Scientist: The target is a GNAT family acetyltransferase from Pseudomonadota, possibly one domain of it: MVIVPLNSRIHDRSGFDCGVKPLNNFLKLTANQLGERDHSRSYVLVDPIQPSQIIGFYTLTMINFQLDNLPLTLQNKHKFVESAGLISRLAVDKRFQGKRFGSKLLVDALVNLKRAAEIVGFPVVFVDAKEGRADFYSQYGFEPIDQQRLFMTVAAIRKMLSKY

The starting minibinder is: DEEEEEDEEMTEEEREELTAEVLRLYKAYAKKQGGTNPKNAKEFIENAKGKYTKSQYRSLALQFRFDLQ

Structure prediction before any mutation:
């Protein structure tokens, strides 16, 4: 199983179903176009011997950083920062759920965001969690800031990844 | 090509080496899985010869090595 950039000429987006219609539709209709325009980057988990079948995906982008919802200590520490990384989407096809592929996708996303932060510089990563997914992200050290968004500092990500 | 404008630099020699390593690992992976149909093999090989960054080739190699353990 490998994670590679989405390639619309190879990967079959129409067959993907994670059980959450907005996530299915994003992959089907939007993800490739945004990648071609450098608005975001989408990555897919595939079995290399069946490379067109998308097992799962995630999407990365940058967003404007809003301090107001973070703990005061972080607000003081990062008050001049304007940008953060975002995992805007993460999903696994129903046929492949319950096999820890979501964890594989998340770890890969965090590795890529850590590398991006080492090049560009941003202190915080957000993730947008669809209903019922907050607990999954909390296992990795993400903390909620509102109903759908959790955060993790790049320092905490670096520490979590160093345990391997 | 825009690959030379990315944040990570990769020489042409490095590209050839990393691509060759990924393709060797793919062949070993496919054999361990009991083979693959020729169309699927062609699709993966042509995509792997695409314009990945240095870190993407290294990530692919690591993921294959993990699966081959």

Colleague: All structures and binding effects here are computer predictions, not measurements.

Scientist: What do D7R, Q33I and Q63N do in the first trial?

Colleague: Together they are predicted to destabilize the complex, and the variant cannot be placed reliably. Binder Q33 rests on target I49, while Q63 touches target V2 and hydrogen-bonds to the I3 backbone. The shorter asparagine may not reach, but no single mutation can be blamed. The start remains the reference.

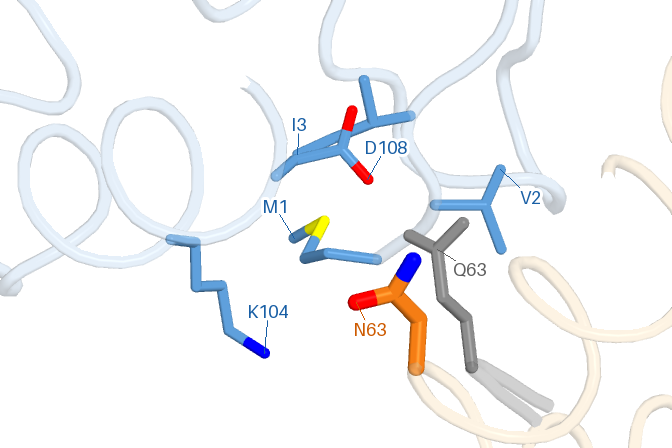
Q63N near target M1, V2, I3, K104 and D108, with the old side chain gray, the new one orange and target residues blue. Each close-up shows one of several predicted models, with close polar atoms joined by dashes; a bond that most other predictions lack is treated as absent in the text.

Scientist: How about Y29M, N47L and L60V?

Colleague: The modelled interface deteriorates, with no dependable pose, so they are dropped. Binder Y29 hydrogen-bonds to target D47 and the M1 backbone while lying against P48 and I49. Methionine has neither its hydroxyl nor its ring. The trial also removes binder N47's hydrogen-bonding amide and shortens L60, so the cause is unresolved.

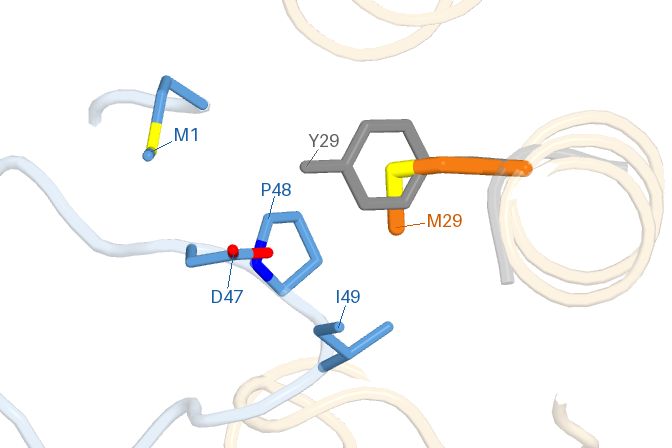
Y29M, overlaid on the earlier pose, near target M1, D47, P48 and I49.

Scientist: And L60Q alone?

Colleague: It is predicted to destabilize the complex, leaving the binder's placement uncertain. L60, in the third helix, sits against V2 and V4 on a target strand. A polar amide is probably a poor partner for those valines, so leucine stays.

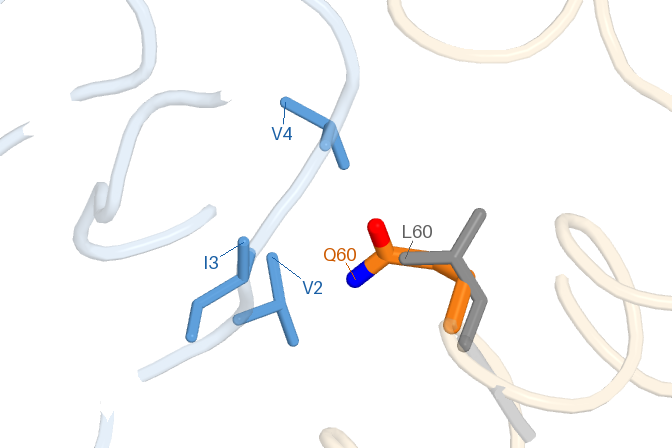
L60Q, overlaid on the earlier pose, near target V2, I3 and V4.

Scientist: What happens with Y26F and Q33R in the first helix?

Colleague: The modelled interface improves, making this the reference. Phenylalanine keeps tyrosine's contact with target P48. Arginine still leans on target I49 and adds a salt bridge to D47, while binder Y52 picks up target V4. A long, positive side chain plausibly suits neighboring greasy and acidic residues, though neither mutation is tested alone.

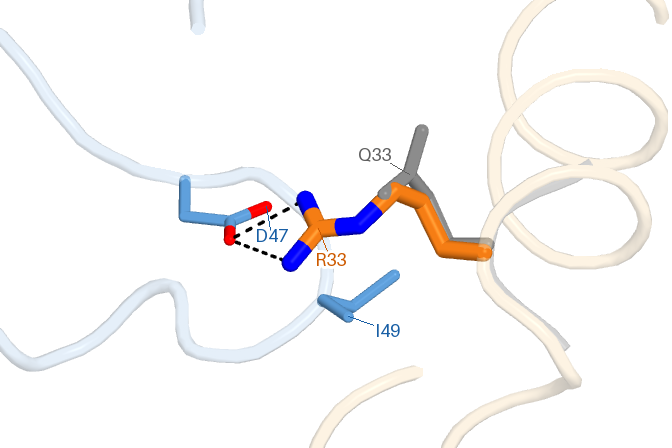
Q33R near target D47 and I49.

Scientist: What about Q56D?

Colleague: The prediction is a destabilized complex without a trustworthy pose, so glutamine stays. Binder Q56 only grazes target P5 and Y43, which explains little. Perhaps a short, charged group is hard to accommodate there.

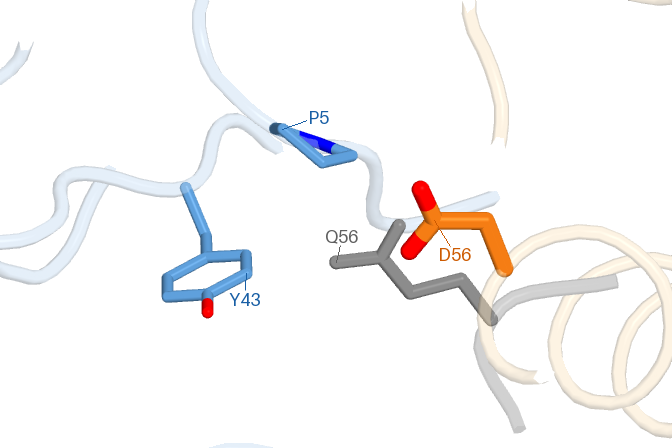
Q56D near target P5 and Y43.

Scientist: Suppose we combine F26Y and N40V.

Colleague: The modelled interface deteriorates sharply, no arrangement is convincing, and both are discarded. Binder N40, in the second helix, hydrogen-bonds to the target's I49 backbone and touches I49 and P51. Valine's side chain cannot make that bond. Since the start already accommodates Y26 against target P48, I suspect N40V, without proof.

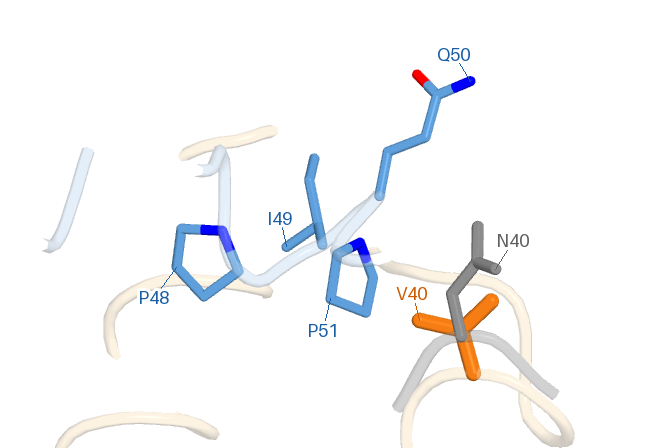
N40V near target P48, I49, Q50 and P51.

Scientist: What does N47M do?

Colleague: It is predicted to stabilize the complex greatly and joins the reference. The binder's asparagine hydrogen-bonds to target N7 and touches I10. Methionine gives up that bond but nestles against target V4, I10 and H11. Its long, flexible, nonpolar chain apparently fills this patch better. The earlier leucine came with other mutations, so we cannot tell whether any hydrophobic residue would do.

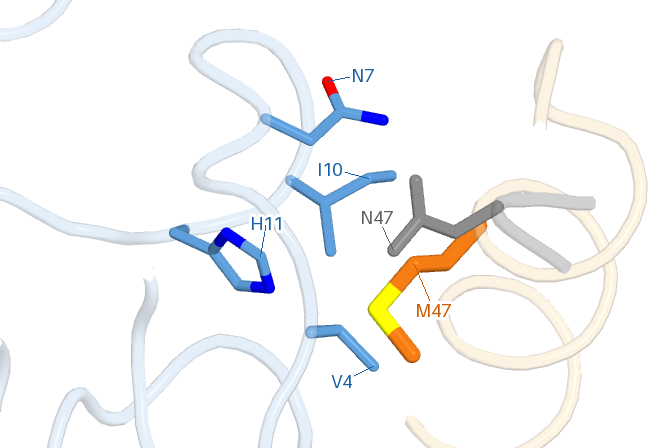
N47M near target V4, N7, I10 and H11.

Scientist: And F44I with D67S?

Colleague: That pair is predicted to destabilize the complex severely, with no reliable pose, and is not kept. Binder F44 covers target P48 and P51, and D67 hydrogen-bonds to the M1 backbone. Aromatic rings fit well against prolines, so isoleucine may be the wrong shape, though the two effects cannot be separated.

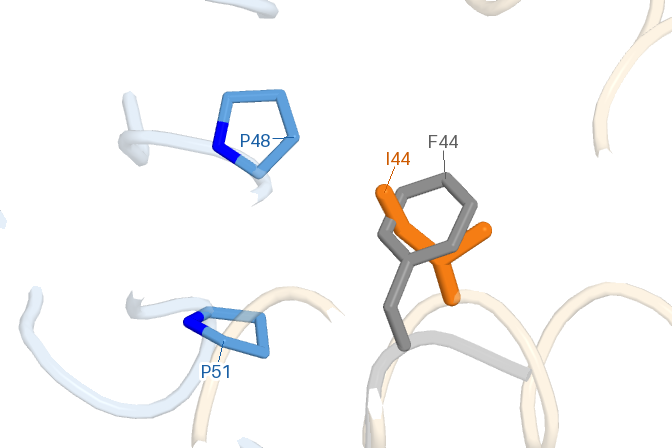
F44I, overlaid on the earlier pose, near target P48 and P51.

Scientist: How does T36V fare, in the loop after the first helix?

Colleague: The modelled interface improves, and the reference takes V36. Threonine both touches target I49 and hydrogen-bonds to its backbone, whereas the similarly shaped valine keeps only the packing. Nonpolar contact with that isoleucine seems worth more here than the hydroxyl.

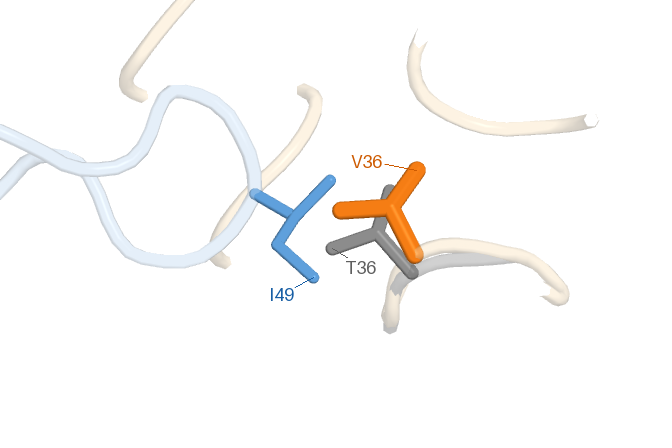
T36V near target I49.

Scientist: What about the loop mutations N37T and K49R?

Colleague: They are predicted to destabilize the complex and are left behind. Neither binder position touches the target consistently, before or after, so contacts don't explain it.

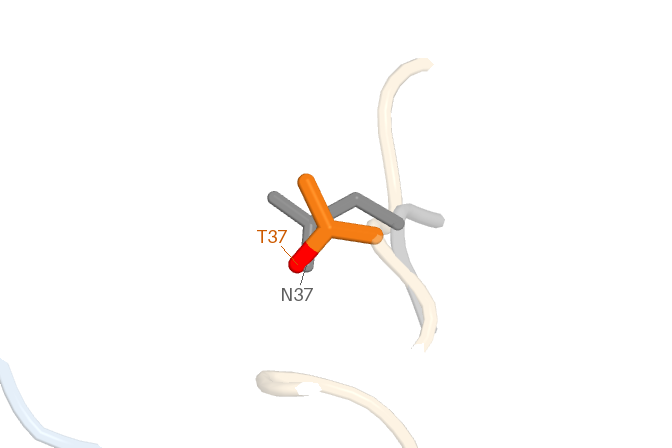
N37T, with no target residue close enough to draw.

Scientist: Take F26K, Y52F and D67T together.

Colleague: The modelled interface deteriorates badly, the pose becomes doubtful, and the reference stands. Lysine replaces the ring against target P48, binder Y52 loses its hydroxyl beside target P5, and the aspartate bonded to target M1 goes. Putting a charge against P48 is a plausible cost, but it isn't isolated.

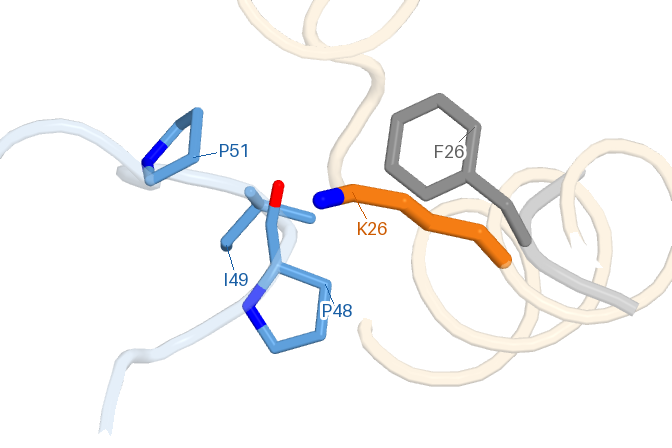
F26K, overlaid on the earlier pose, near target P48, I49 and P51.

Scientist: What do E43L, A48V and F66D give?

Colleague: A predicted stabilization of the complex, so all three enter the reference. Binder E43 brushes target I10, P51 and S52, and leucine just brushes the first two. Binder positions 48 and 66 make no lasting contact either way, although Y52 regains a touch on target V4. Leucine may suit its nonpolar neighbors, but these small differences don't clearly account for the gain.

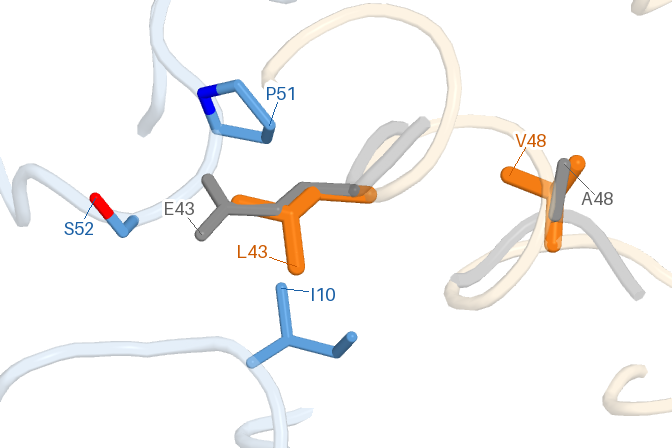
E43L and A48V, with target I10, P51 and S52.

Scientist: And S55W?

Colleague: It is predicted to destabilize the complex strongly, leaving no credible pose. Binder S55, in the third helix, hydrogen-bonds to R115 on a target helix. Tryptophan removes that hydroxyl and probably crowds the site, so serine stays.

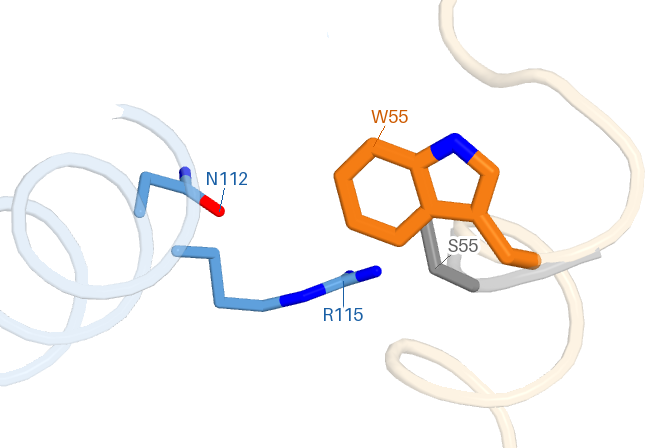
S55W, overlaid on the earlier pose, near target N112 and R115.

Scientist: What of F44Y, S55N and F64I?

Colleague: The modelled interface deteriorates, so none is carried forward. Tyrosine preserves the contact with target P48, but asparagine only skims R115 where serine bonded to it. Binder F64 spans target V2 and P48, whereas isoleucine reaches only V2. Binder Y29 also loses its bond to the target's M1 backbone. Any of these losses could contribute.

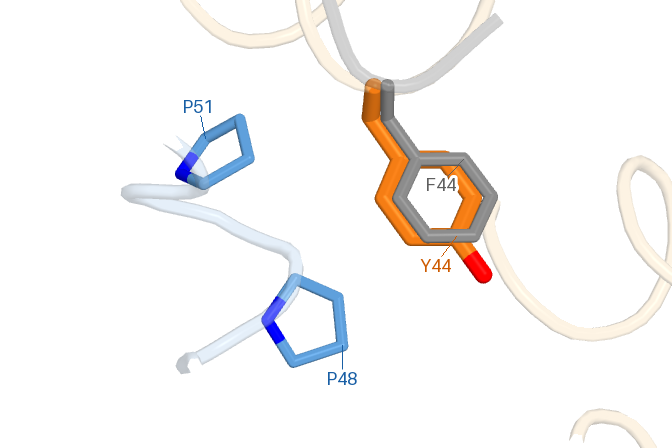
F44Y near target P48 and P51.

Scientist: How about D7M with F44D?

Colleague: A large destabilization of the complex is predicted, with placement uncertain, and the reference is unchanged. Binder D7 hardly reaches target I119. Trading F44's ring for a charge against target P48 seems the likelier cause, though it isn't tested separately.

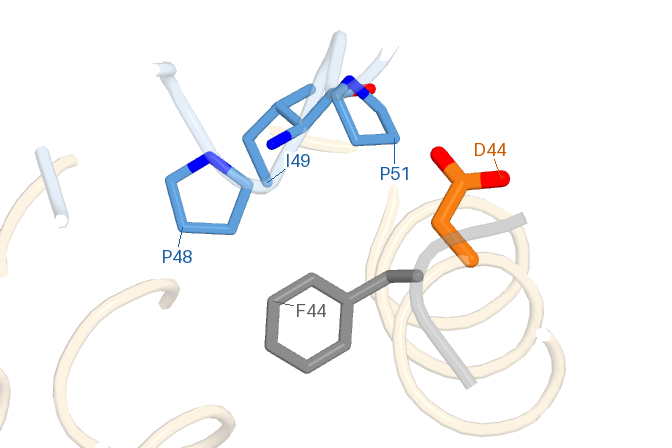
F44D near target P48, I49 and P51.

Scientist: And D1N, R33K and D67A?

Colleague: The modelled interface holds about level, so we keep the reference. Binder position 1 makes no regular contact either way. Lysine stays against target I49 without the D47 salt bridge, alanine loses the bond to target M1, and binder Y52 slips off V4. Those contacts therefore look dispensable, unless effects cancel. That also points away from D67's lost bond as the cause of the earlier setbacks.

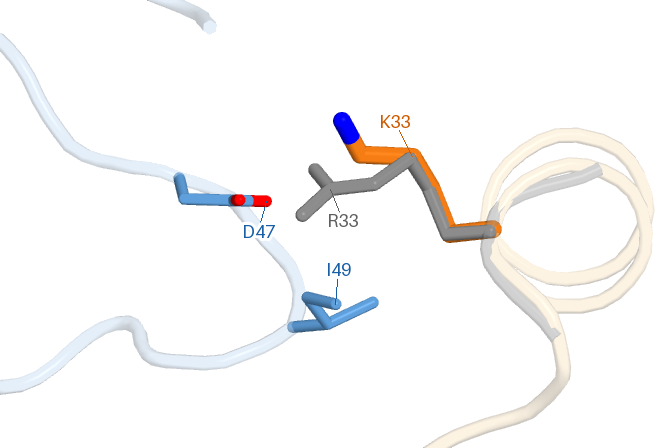
R33K near target D47 and I49.

Scientist: Which design is best overall?

Colleague: The one carrying Y26F, Q33R, T36V, E43L, N47M, A48V and F66D. Its interface is confidently modelled, and the complex is predicted to be far more stable than the starting one.

Its sequence is: DEEEEEDEEMTEEEREELTAEVLRLFKAYAKKRGGVNPKNAKLFIEMVKGKYTKSQYRSLALQFRDDLQ

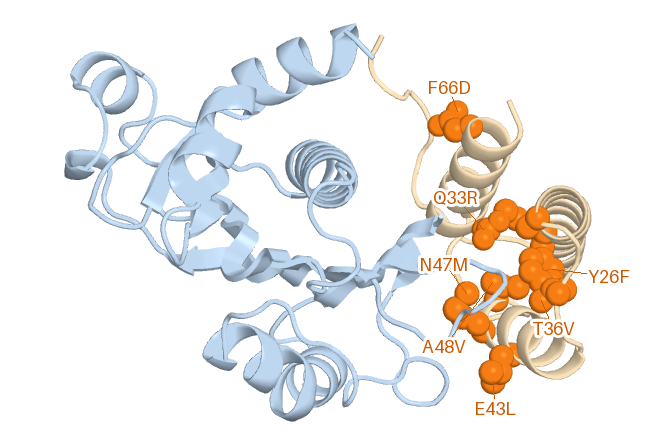
The final complex, with the target pale blue, the binder pale orange and side chains that differ from the start as orange spheres.

Scientist: So what does this target want from a binder?

Colleague: The predictions favor nonpolar cover for the target's N-terminal stretch and its P48–P51 loop. Single mutations give the clearest guidance on the binder: methionine at 47 against target V4, I10 and H11, leucine at 60 against V2 and V4, valine at 36 against I49, and a small serine at 55 for R115.

With less certainty, they favor aromatic rings at binder positions 26, 29, 44 and 64 around target P48, Y52 beside target P5, and arginine or lysine at 33 along target I49. Binder Y29, N40 and Q63 supply hydrogen bonds to the target backbone that look worth preserving.

They disfavor glutamine at 60, aspartate at 56, bulk at 55, and probably charges in place of the rings on target P48. A hydrogen bond is not automatically worth keeping, since at binder positions 36 and 47 the modelled interface improves when nonpolar packing takes over.